A minibinder for the Sordariales ubiquitin-related modifier 1

The residue to look at first on this target, ubiquitin-related modifier 1 from Sordariales, is an aspartate. It has glutamates near it in the chain, so it helps make the site strongly acidic, yet leucines and valines lie close by. A binder here has to satisfy both negative charge and greasy surface.

Target sequence: MAPEPETMPISVDFLGGLDTLFSNKTSHTISLPLLNPSDSSPANVGFLISYLVKHHLKHPRTEFFVQDDGHLTPGILVLINEADWELEGEEECELKAGDKVVFVSTMHGG
Starting minibinder sequence: MSEERNLRIRFRLQRKGDRVVLIVTVEDPNGEIYYFKFRDEGLTFQSGDVSDEFIDWLYEIFLRLKQ

Predicted starting complex, target first:
Amino acid sequence: MAPEPETMPISVDFLGGLDTLFSNKTSHTISLPLLNPSDSSPANVGFLISYLVKHHLKHPRTEFFVQDDGHLTPGILVLINEADWELEGEEECELKAGDKVVFVSTMHGG
Amino acid sequence: MSEERNLRIRFRLQRKGDRVVLIVTVEDPNGEIYYFKFRDEGLTFQSGDVSDEFIDWLYEIFLRLKQ
């Protein structure tokens, strides 16, 4: 049996209707591997998104969260510890244990 | 005006180089939290329904905080 990968807790909130794609649950604590298994790089937001899609997305309408290429659907606000990911490197932003990531959809906005 | 109880409004200004972003969170009396994002050109994200006057007020605050 291969060793279990080391993980860290990441708090993830889904708002603006995204919670319906994730078991109708707004707040999640994700045990995220420290390293991206594909290339052994430190876990970043892009890896978190792929991890959420693979392990936590429980709805057939995946296009509300990710595009066919696996990138986040445009128009979703992403906050990393209350900071807009736009200024933090977006998908390339490295995550640390205890980080809080919030995804907010425009599905309910004006 | 349309609120009979306090709104909780938080402002978070971010700067990196010439780029400035304001994230505003508004918690209504029912505990619902709404997000607004402003850049120099104005509102770029909105998750809650509010009046144009409220949006204008938030943008004026952004302009003052940016200085």

That aspartate is the target's Asp84. Around it are the target's Glu82, Ala83, Glu86 and Leu87, and beyond them a greasy patch of Leu15, Leu77, Leu79 and Val104. The starting minibinder, our first template, lays a sheet across both regions. Its Arg10, Arg12, Arg19, Lys37 and Arg39 face the target's acids, while its Tyr35 and Phe45 rest on the greasy patch.

Every structure and every effect on binding described here was computed by a prediction model; none was measured in a laboratory, and whether any of these designs really binds is unknown. Each candidate carries two mutations to the current template, so its outcome belongs to the pair.

The first candidate combines Arg10Ala and Lys16Leu, both on the binder's first strand. In the template, Arg10 forms a salt bridge (a contact between opposite charges) with the target's Glu82, and Lys16 rests against the target's Leu87. Once this variant is considered, binding is expected to stay level with the template, which is kept. Ala10 has no lasting contact with the target, while Leu16 still covers the target's Leu87. Perhaps the greasy leucine suits that neighbor well enough to offset the lost charge pair.

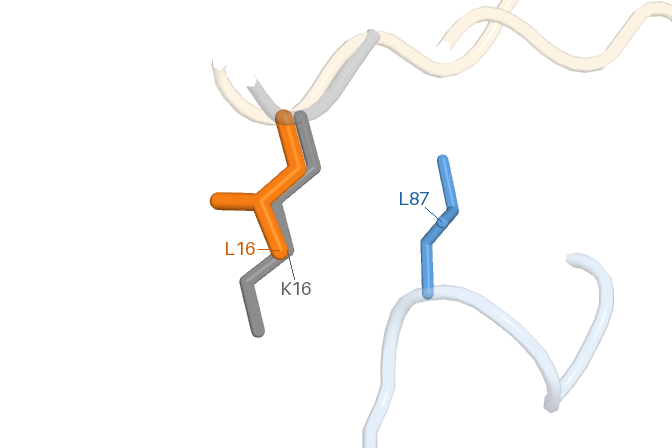
Binder mutation Lys16Leu beside the target's Leu87, with the old side chain in gray, the new one in orange and target residues in blue. Only one of the repeated predictions is pictured each time, with dashes for its possible hydrogen bonds; the description keeps to bonds found in a majority of the models.

The next candidate pairs Arg12Lys, on the first strand, with Asp49Leu, in a loop. Arg12 lies against the target's Glu82 and its side chain hydrogen-bonds to that residue's backbone; Asp49 has no steady contact with the target. As a result of the two mutations, predicted affinity holds, and the template stays. Lys12 makes only slight contact with the target's Glu82 and Ala83, and Leu49 still touches nothing steadily. Lysine keeps the positive charge near an acid, which may be why little changes.

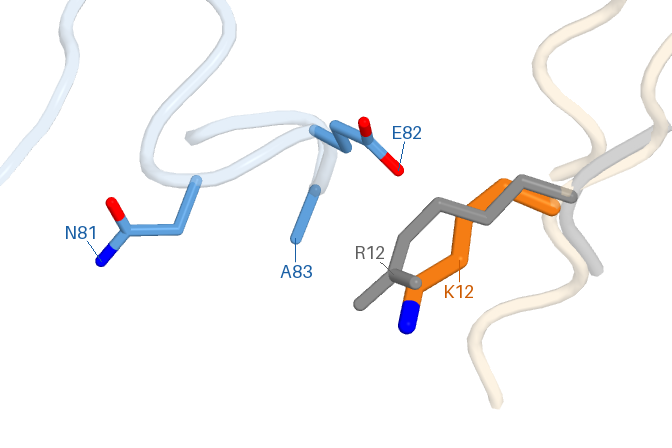
Binder mutation Arg12Lys near the target's Asn81, Glu82 and Ala83.

Now come Gln14Met, on the first strand, and Arg39Leu, in a loop. Gln14 lies against the target's Ala83, Asp84 and Leu87 and its side chain hydrogen-bonds to the backbone of Asp84; Arg39 forms a salt bridge with the target's Glu86. In the event of this pair, affinity for the target will probably decrease, so the template is unchanged. Met14 keeps only the contact with the target's Ala83, and Leu39 just grazes Glu86. The likely reason is that neither greasy side chain can replace the polar and charged contacts lost.

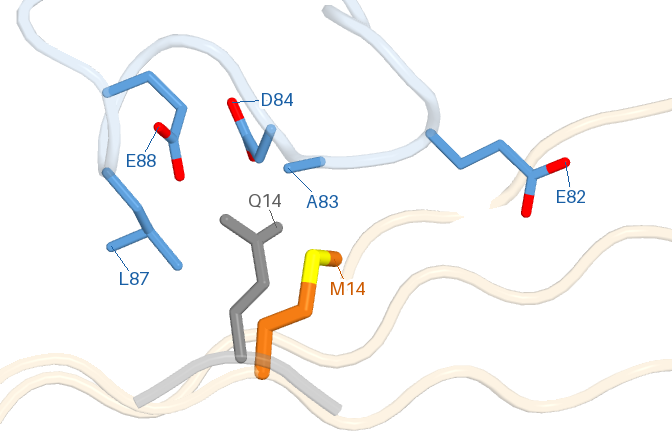
Binder mutation Gln14Met near the target's Glu82, Ala83, Asp84, Leu87 and Glu88.

The following candidate carries Phe45His and Gln46Thr, neighbors on the fourth strand. Phe45 rests on the target's Leu77, Val104 and Thr106; Gln46 has no steady contact. Binding to the target is what is examined for this variant, and the predicted result is a loss relative to the template, which stays in place. His45 now meets the target's Gly75, Leu77 and Thr106 but not Val104, while the backbones of Thr46 and the target's Met107 hydrogen-bond. Histidine is more polar than phenylalanine, so it probably suits the greasy patch less well.

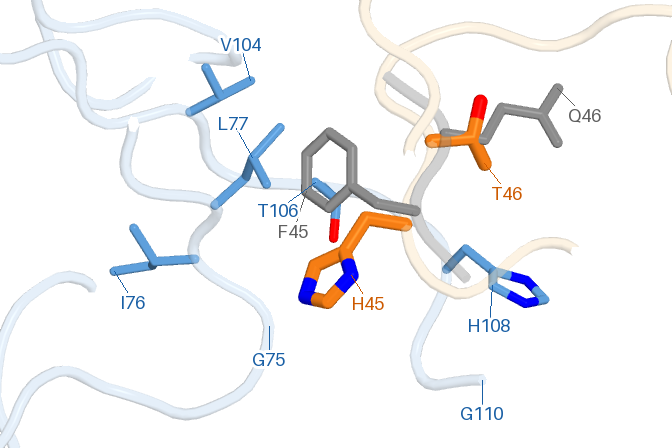
Binder mutations Phe45His and Gln46Thr near the target's Gly75, Leu77, Val104 and Thr106.

Val21Ile and Val26Ala, both on the second strand, come next. Val21 sits against the target's Asp84 and Leu87; Val26 has no steady contact. Swapping in this pair is predicted to leave the minibinder a stronger binder of the target, and the candidate becomes the new template. Ile21 keeps both contacts and adds the target's Glu86, while Ala26 remains without one. Isoleucine is slightly larger than valine and just as greasy, so it may simply cover more of the target.

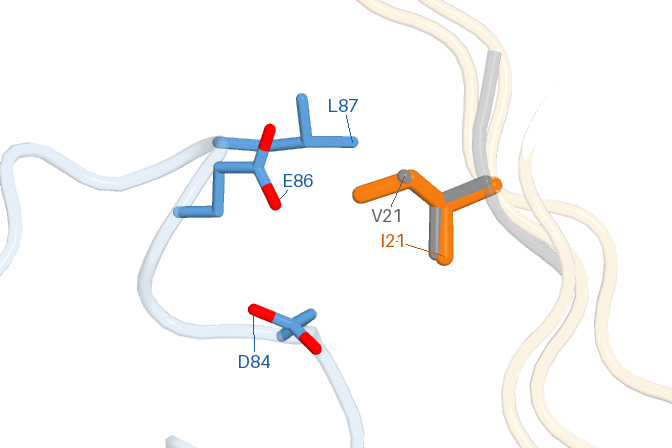
Binder mutation Val21Ile against the target's Asp84, Glu86 and Leu87.

From this template, the next candidate takes Ile21Arg, on the second strand, and Phe45Trp, on the fourth. Ile21 covers the target's Asp84, Glu86 and Leu87; Phe45 covers Leu77, Val104 and Thr106. The change seems to hurt, and the predicted loss is large; the template stays. Yet Arg21 gains a salt bridge with the target's Glu86 and still touches Leu87, and Trp45 keeps all of Phe45's contacts while adding Ser105 and a side-chain hydrogen bond to the backbone of Gly75. The binder's Arg12 does lose its salt bridge with the target's Glu82, but the contacts do not account for so large a drop.

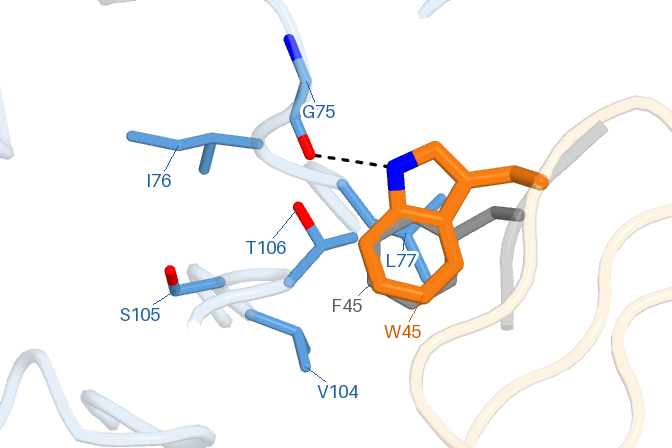
Binder mutation Phe45Trp near the target's Gly75, Leu77, Val104, Ser105 and Thr106.

Gln14Arg, on the first strand, is then tried with Phe45Met, on the fourth. Gln14 touches the target's Ala83 and Leu87 and its side chain hydrogen-bonds to the backbone of Asp84; Phe45 has the same three partners as before. Once this variant is considered, binding is expected to decrease relative to the template, which is retained. Arg14 stays on the target's Ala83 and forms a salt bridge with Glu88. Met45 reaches the target's Gly75, Ile76, Leu77 and Thr106 but leaves Val104. Methionine has no aromatic ring, which may make it a poorer cover for this patch.

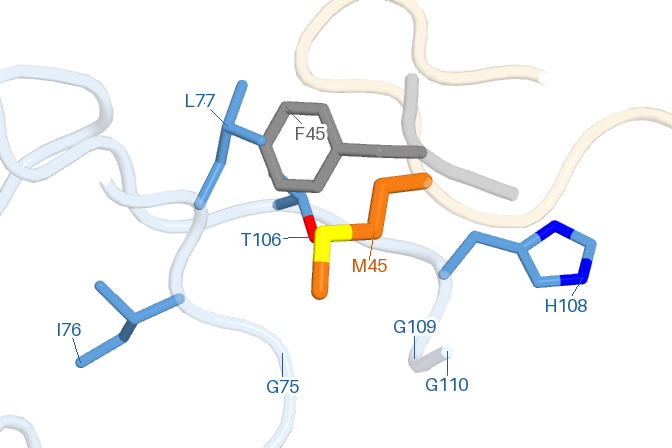
Binder mutation Phe45Met near the target's Gly75, Ile76, Leu77 and Thr106.

The next pair is Arg15Phe, on the first strand, and Ile23Asn, on the second. Arg15 only skims the target's Leu87, while Ile23 rests on Leu79 and Asp84. As a result of these mutations, predicted affinity decreases, and the template is kept. Phe15 makes no more of the target's Leu87 than arginine did. Asn23 hydrogen-bonds to the target's Asp84 but loses Leu79, and a polar side chain is probably a poor trade for a greasy one beside that leucine.

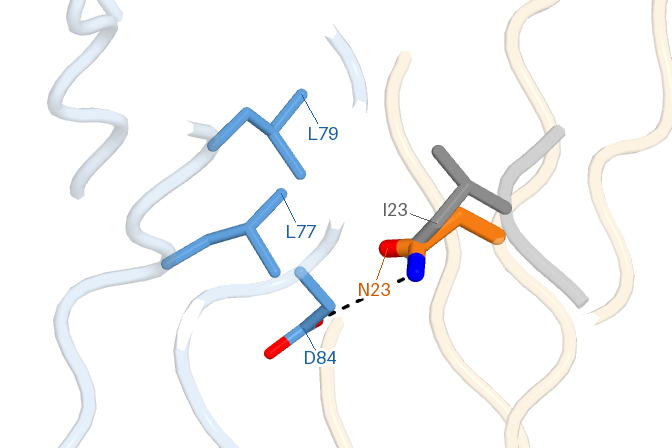
Binder mutation Ile23Asn near the target's Leu77, Leu79 and Asp84.

Gln14Ser, on the first strand, and Ile21Tyr, on the second, follow. Gln14 still touches the target's Ala83 and Leu87 and bonds to the backbone of Asp84, and Ile21 still covers Asp84, Glu86 and Leu87. In the event of this pair, affinity for the target will probably decrease, and by a wide margin; the template does not change. The model cannot place this binder reliably on the target, so there are no new contacts to interpret. Tyrosine is much bulkier than isoleucine and may not fit where Ile21 sat.

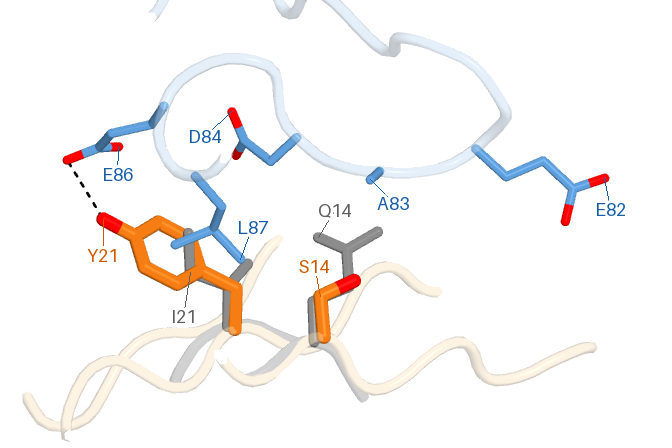
Binder mutations Gln14Ser and Ile21Tyr near the target's Glu82, Ala83, Asp84, Glu86 and Leu87.

Arg12Asn, on the first strand, is now joined by Arg39Lys, in the loop. Arg12 lies on the target's Glu82 and forms a salt bridge with it; Arg39 does the same with Glu86 through charge alone. Binding to the target is what is examined for this variant, and the predicted result is a gain over the template, so the candidate takes its place. Asn12 exchanges the salt bridge for a side-chain hydrogen bond to the backbone of the target's Glu82, and Lys39 keeps the salt bridge with Glu86. Position 39 thus preserves its charge, while the smaller, polar asparagine may suit the backbone at position 12.

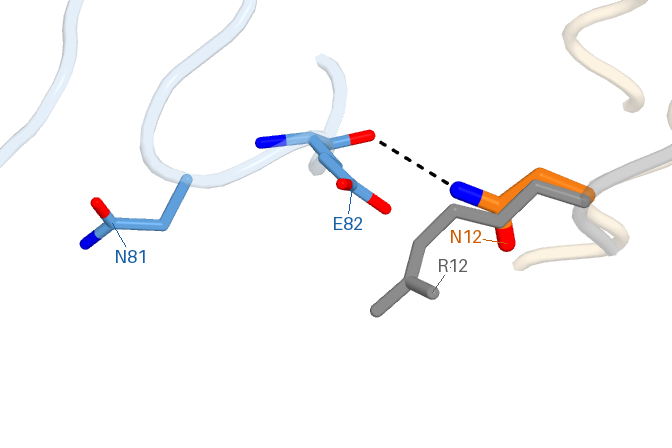
Binder mutation Arg12Asn near the target's Asn81 and Glu82.

On the new template, Arg19Val, on the second strand, is paired with Tyr35Ser, on the third. Arg19 touches the target's Leu87 and its side chain hydrogen-bonds to the backbone of Glu86; Tyr35 rests on Leu15, Leu77, Leu79 and Val104. Swapping in these two is predicted to leave a much weaker binder of the target, and the template stays. Val19 keeps the target's Leu87 but not the hydrogen bond, and Ser35 makes only slight contact with Leu77 and Val104. Serine is probably too small and polar to cover what tyrosine covered.

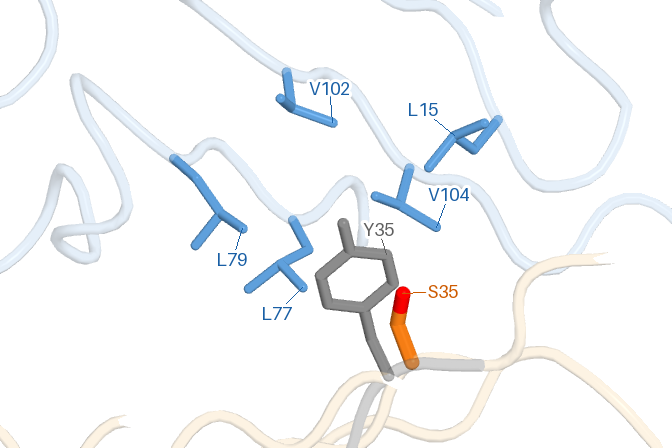
Binder mutation Tyr35Ser near the target's Leu15, Leu77, Leu79, Val102 and Val104.

Phe45Tyr comes next with Gln46Thr, both on the fourth strand. Phe45 now covers the target's Leu77, Val104, Ser105 and Thr106, and Gln46 slightly touches Thr106. The change seems to hurt, with a large predicted loss, and the template is kept. Tyr45 meets the target's Gly75, Leu77 and Val104 and adds a side-chain hydrogen bond to the backbone of Val104, but leaves Ser105 and Thr106; Thr46 touches the target no more than glutamine did. The added hydroxyl may sit poorly on a greasy patch, though the contacts alone hardly explain the size of the drop.

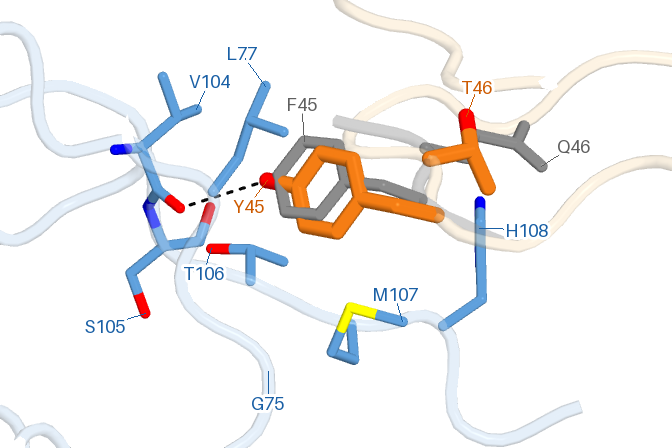
Binder mutations Phe45Tyr and Gln46Thr near the target's Gly75, Leu77, Val104, Ser105 and Thr106.

Gln14Glu, on the first strand, is combined with Tyr35Ala, on the third. In this template Gln14 touches the target's Ala83 and its side chain hydrogen-bonds to the backbones of Glu82 and Asp84; Tyr35 keeps its four greasy partners. Once this variant is considered, binding is expected to decrease sharply relative to the template, which remains. Glu14 now lies against the target's Leu87 and Glu88, and Ala35 only grazes Leu77. The pair probably suffers from putting negative charge beside negative charge and from shrinking a large side chain.

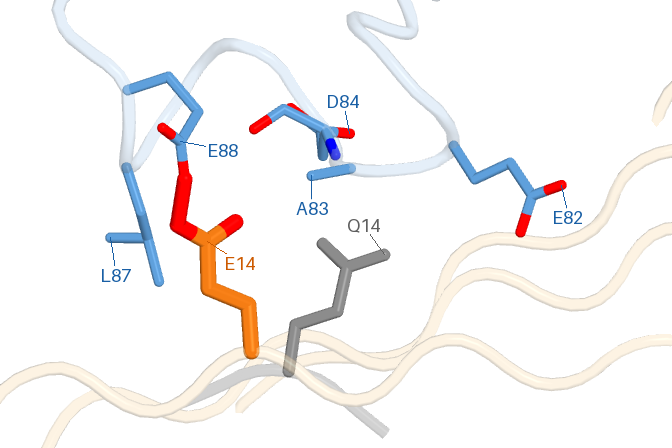
Binder mutation Gln14Glu near the target's Glu82, Ala83, Asp84, Leu87 and Glu88.

Then Arg15Glu, on the first strand, is tried with Lys39Leu, in the loop. Arg15 skims the target's Leu87, and Lys39 forms a salt bridge with Glu86. As a result of this pair, predicted affinity decreases, and the template holds its place. Glu15 still just skims the target's Leu87, and Leu39 has no steady partner, although the binder's Arg19 picks up a salt bridge with Glu86. Both mutations remove positive charge facing an acidic site, a likely cost.

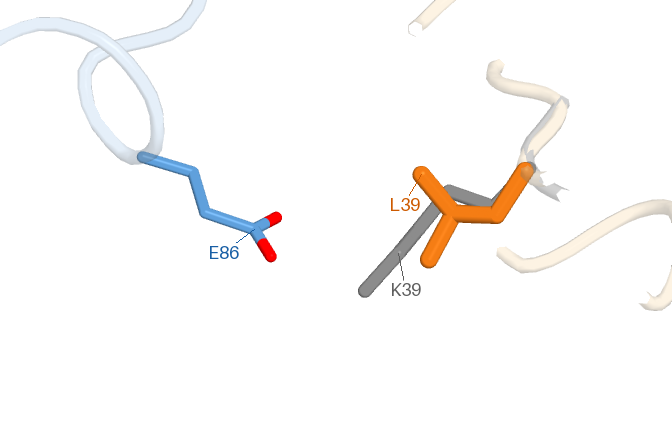
Binder mutation Lys39Leu near the target's Glu86.

Lys37Met, on the third strand, is paired with Ser47Met, in a loop. Lys37 touches the target's Leu77 and Asp84 and forms salt bridges with Asp84 and Glu86; Ser47 lightly touches Val104, Ser105 and Thr106. In the event of this pair, affinity for the target will probably decrease by a large amount, so the template stays. Met37 keeps both of its neighbors but neither salt bridge, while Met47 settles on the target's Gly16 and Val104. The binder's Arg19 and Lys39 form new salt bridges with the target's Glu86 and Asp84, respectively, but these apparently do not make up for the charge lost at position 37.

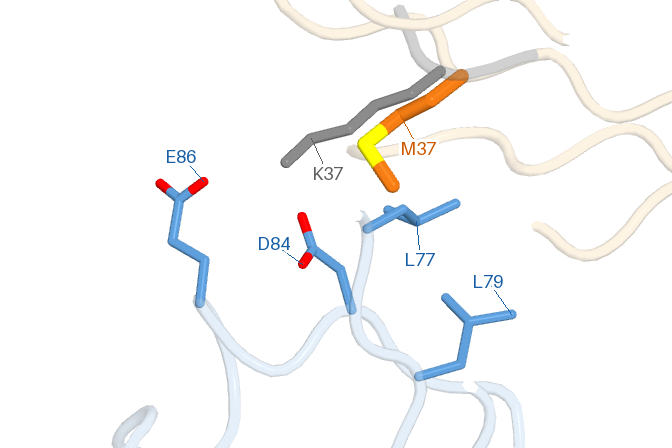
Binder mutation Lys37Met near the target's Leu77, Leu79, Asp84 and Glu86.

Finally, Arg15Lys and Lys16Thr sit side by side on the first strand. Arg15 skims the target's Leu87; Lys16 rests on the same leucine and its side chain hydrogen-bonds to that residue's backbone. Binding to the target is what is examined for this variant, and the predicted result is a loss relative to the template. Lys15 behaves as arginine did, while Thr16 still touches the target's Leu87 without the hydrogen bond. Threonine is shorter than lysine, which may be why that bond is lost.

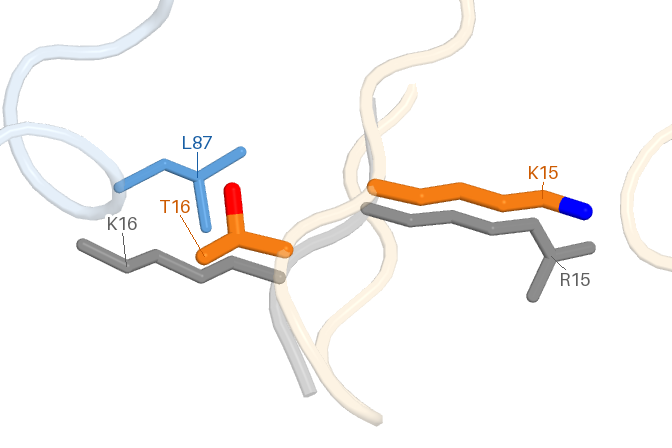
Binder mutations Arg15Lys and Lys16Thr near the target's Leu87.

The best design is therefore the template that gained Arg12Asn and Arg39Lys on top of Val21Ile and Val26Ala. It is predicted to bind far better than the starting minibinder, and the model is confident of its interface.

Final minibinder sequence: MSEERNLRIRFNLQRKGDRVILIVTAEDPNGEIYYFKFKDEGLTFQSGDVSDEFIDWLYEIFLRLKQ

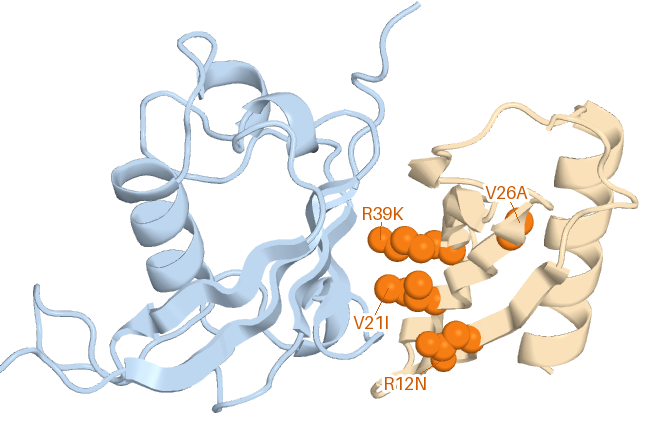
The whole final complex, with the target in pale blue, the binder in pale orange and the side chains that differ from the start as orange spheres.

What does this target want from a binder? On its greasy patch, the predictions favor large side chains: tyrosine at position 35, where serine and alanine both came in heavily losing pairs, and phenylalanine at 45, where histidine, tryptophan, methionine and tyrosine all came in losing pairs. Beside the target's Asp84, Glu86 and Leu87, they favor isoleucine at 21, and arginine or tyrosine there accompanied large losses. Isoleucine at 23 looks better than asparagine, on a single paired test.

Toward the acids, the predictions favor a positive charge at 37 and at 39, where lysine serves well and leucine twice came with a loss. Arginine at 19 also appears useful, though its one test was shared with Tyr35Ser. Charge is not the answer everywhere: asparagine at 12 came with a gain, and losing Arg10 in a pair cost nothing visible. Glutamine at 14 outlasted methionine, arginine, serine and glutamate, always in pairs, which points to a polar, uncharged side chain that can reach the target's backbone. At 16, lysine and leucine look interchangeable in the starting design, while threonine came with a loss.

What to avoid, on these predictions, is shrinking or adding polarity to the side chains on the greasy patch, removing positive charge near the target's Asp84 and Glu86, and pointing new negative charge at the acids. Because mutations always came in pairs, each of these lessons is a well-founded guess, and testing the mutations singly would sharpen it.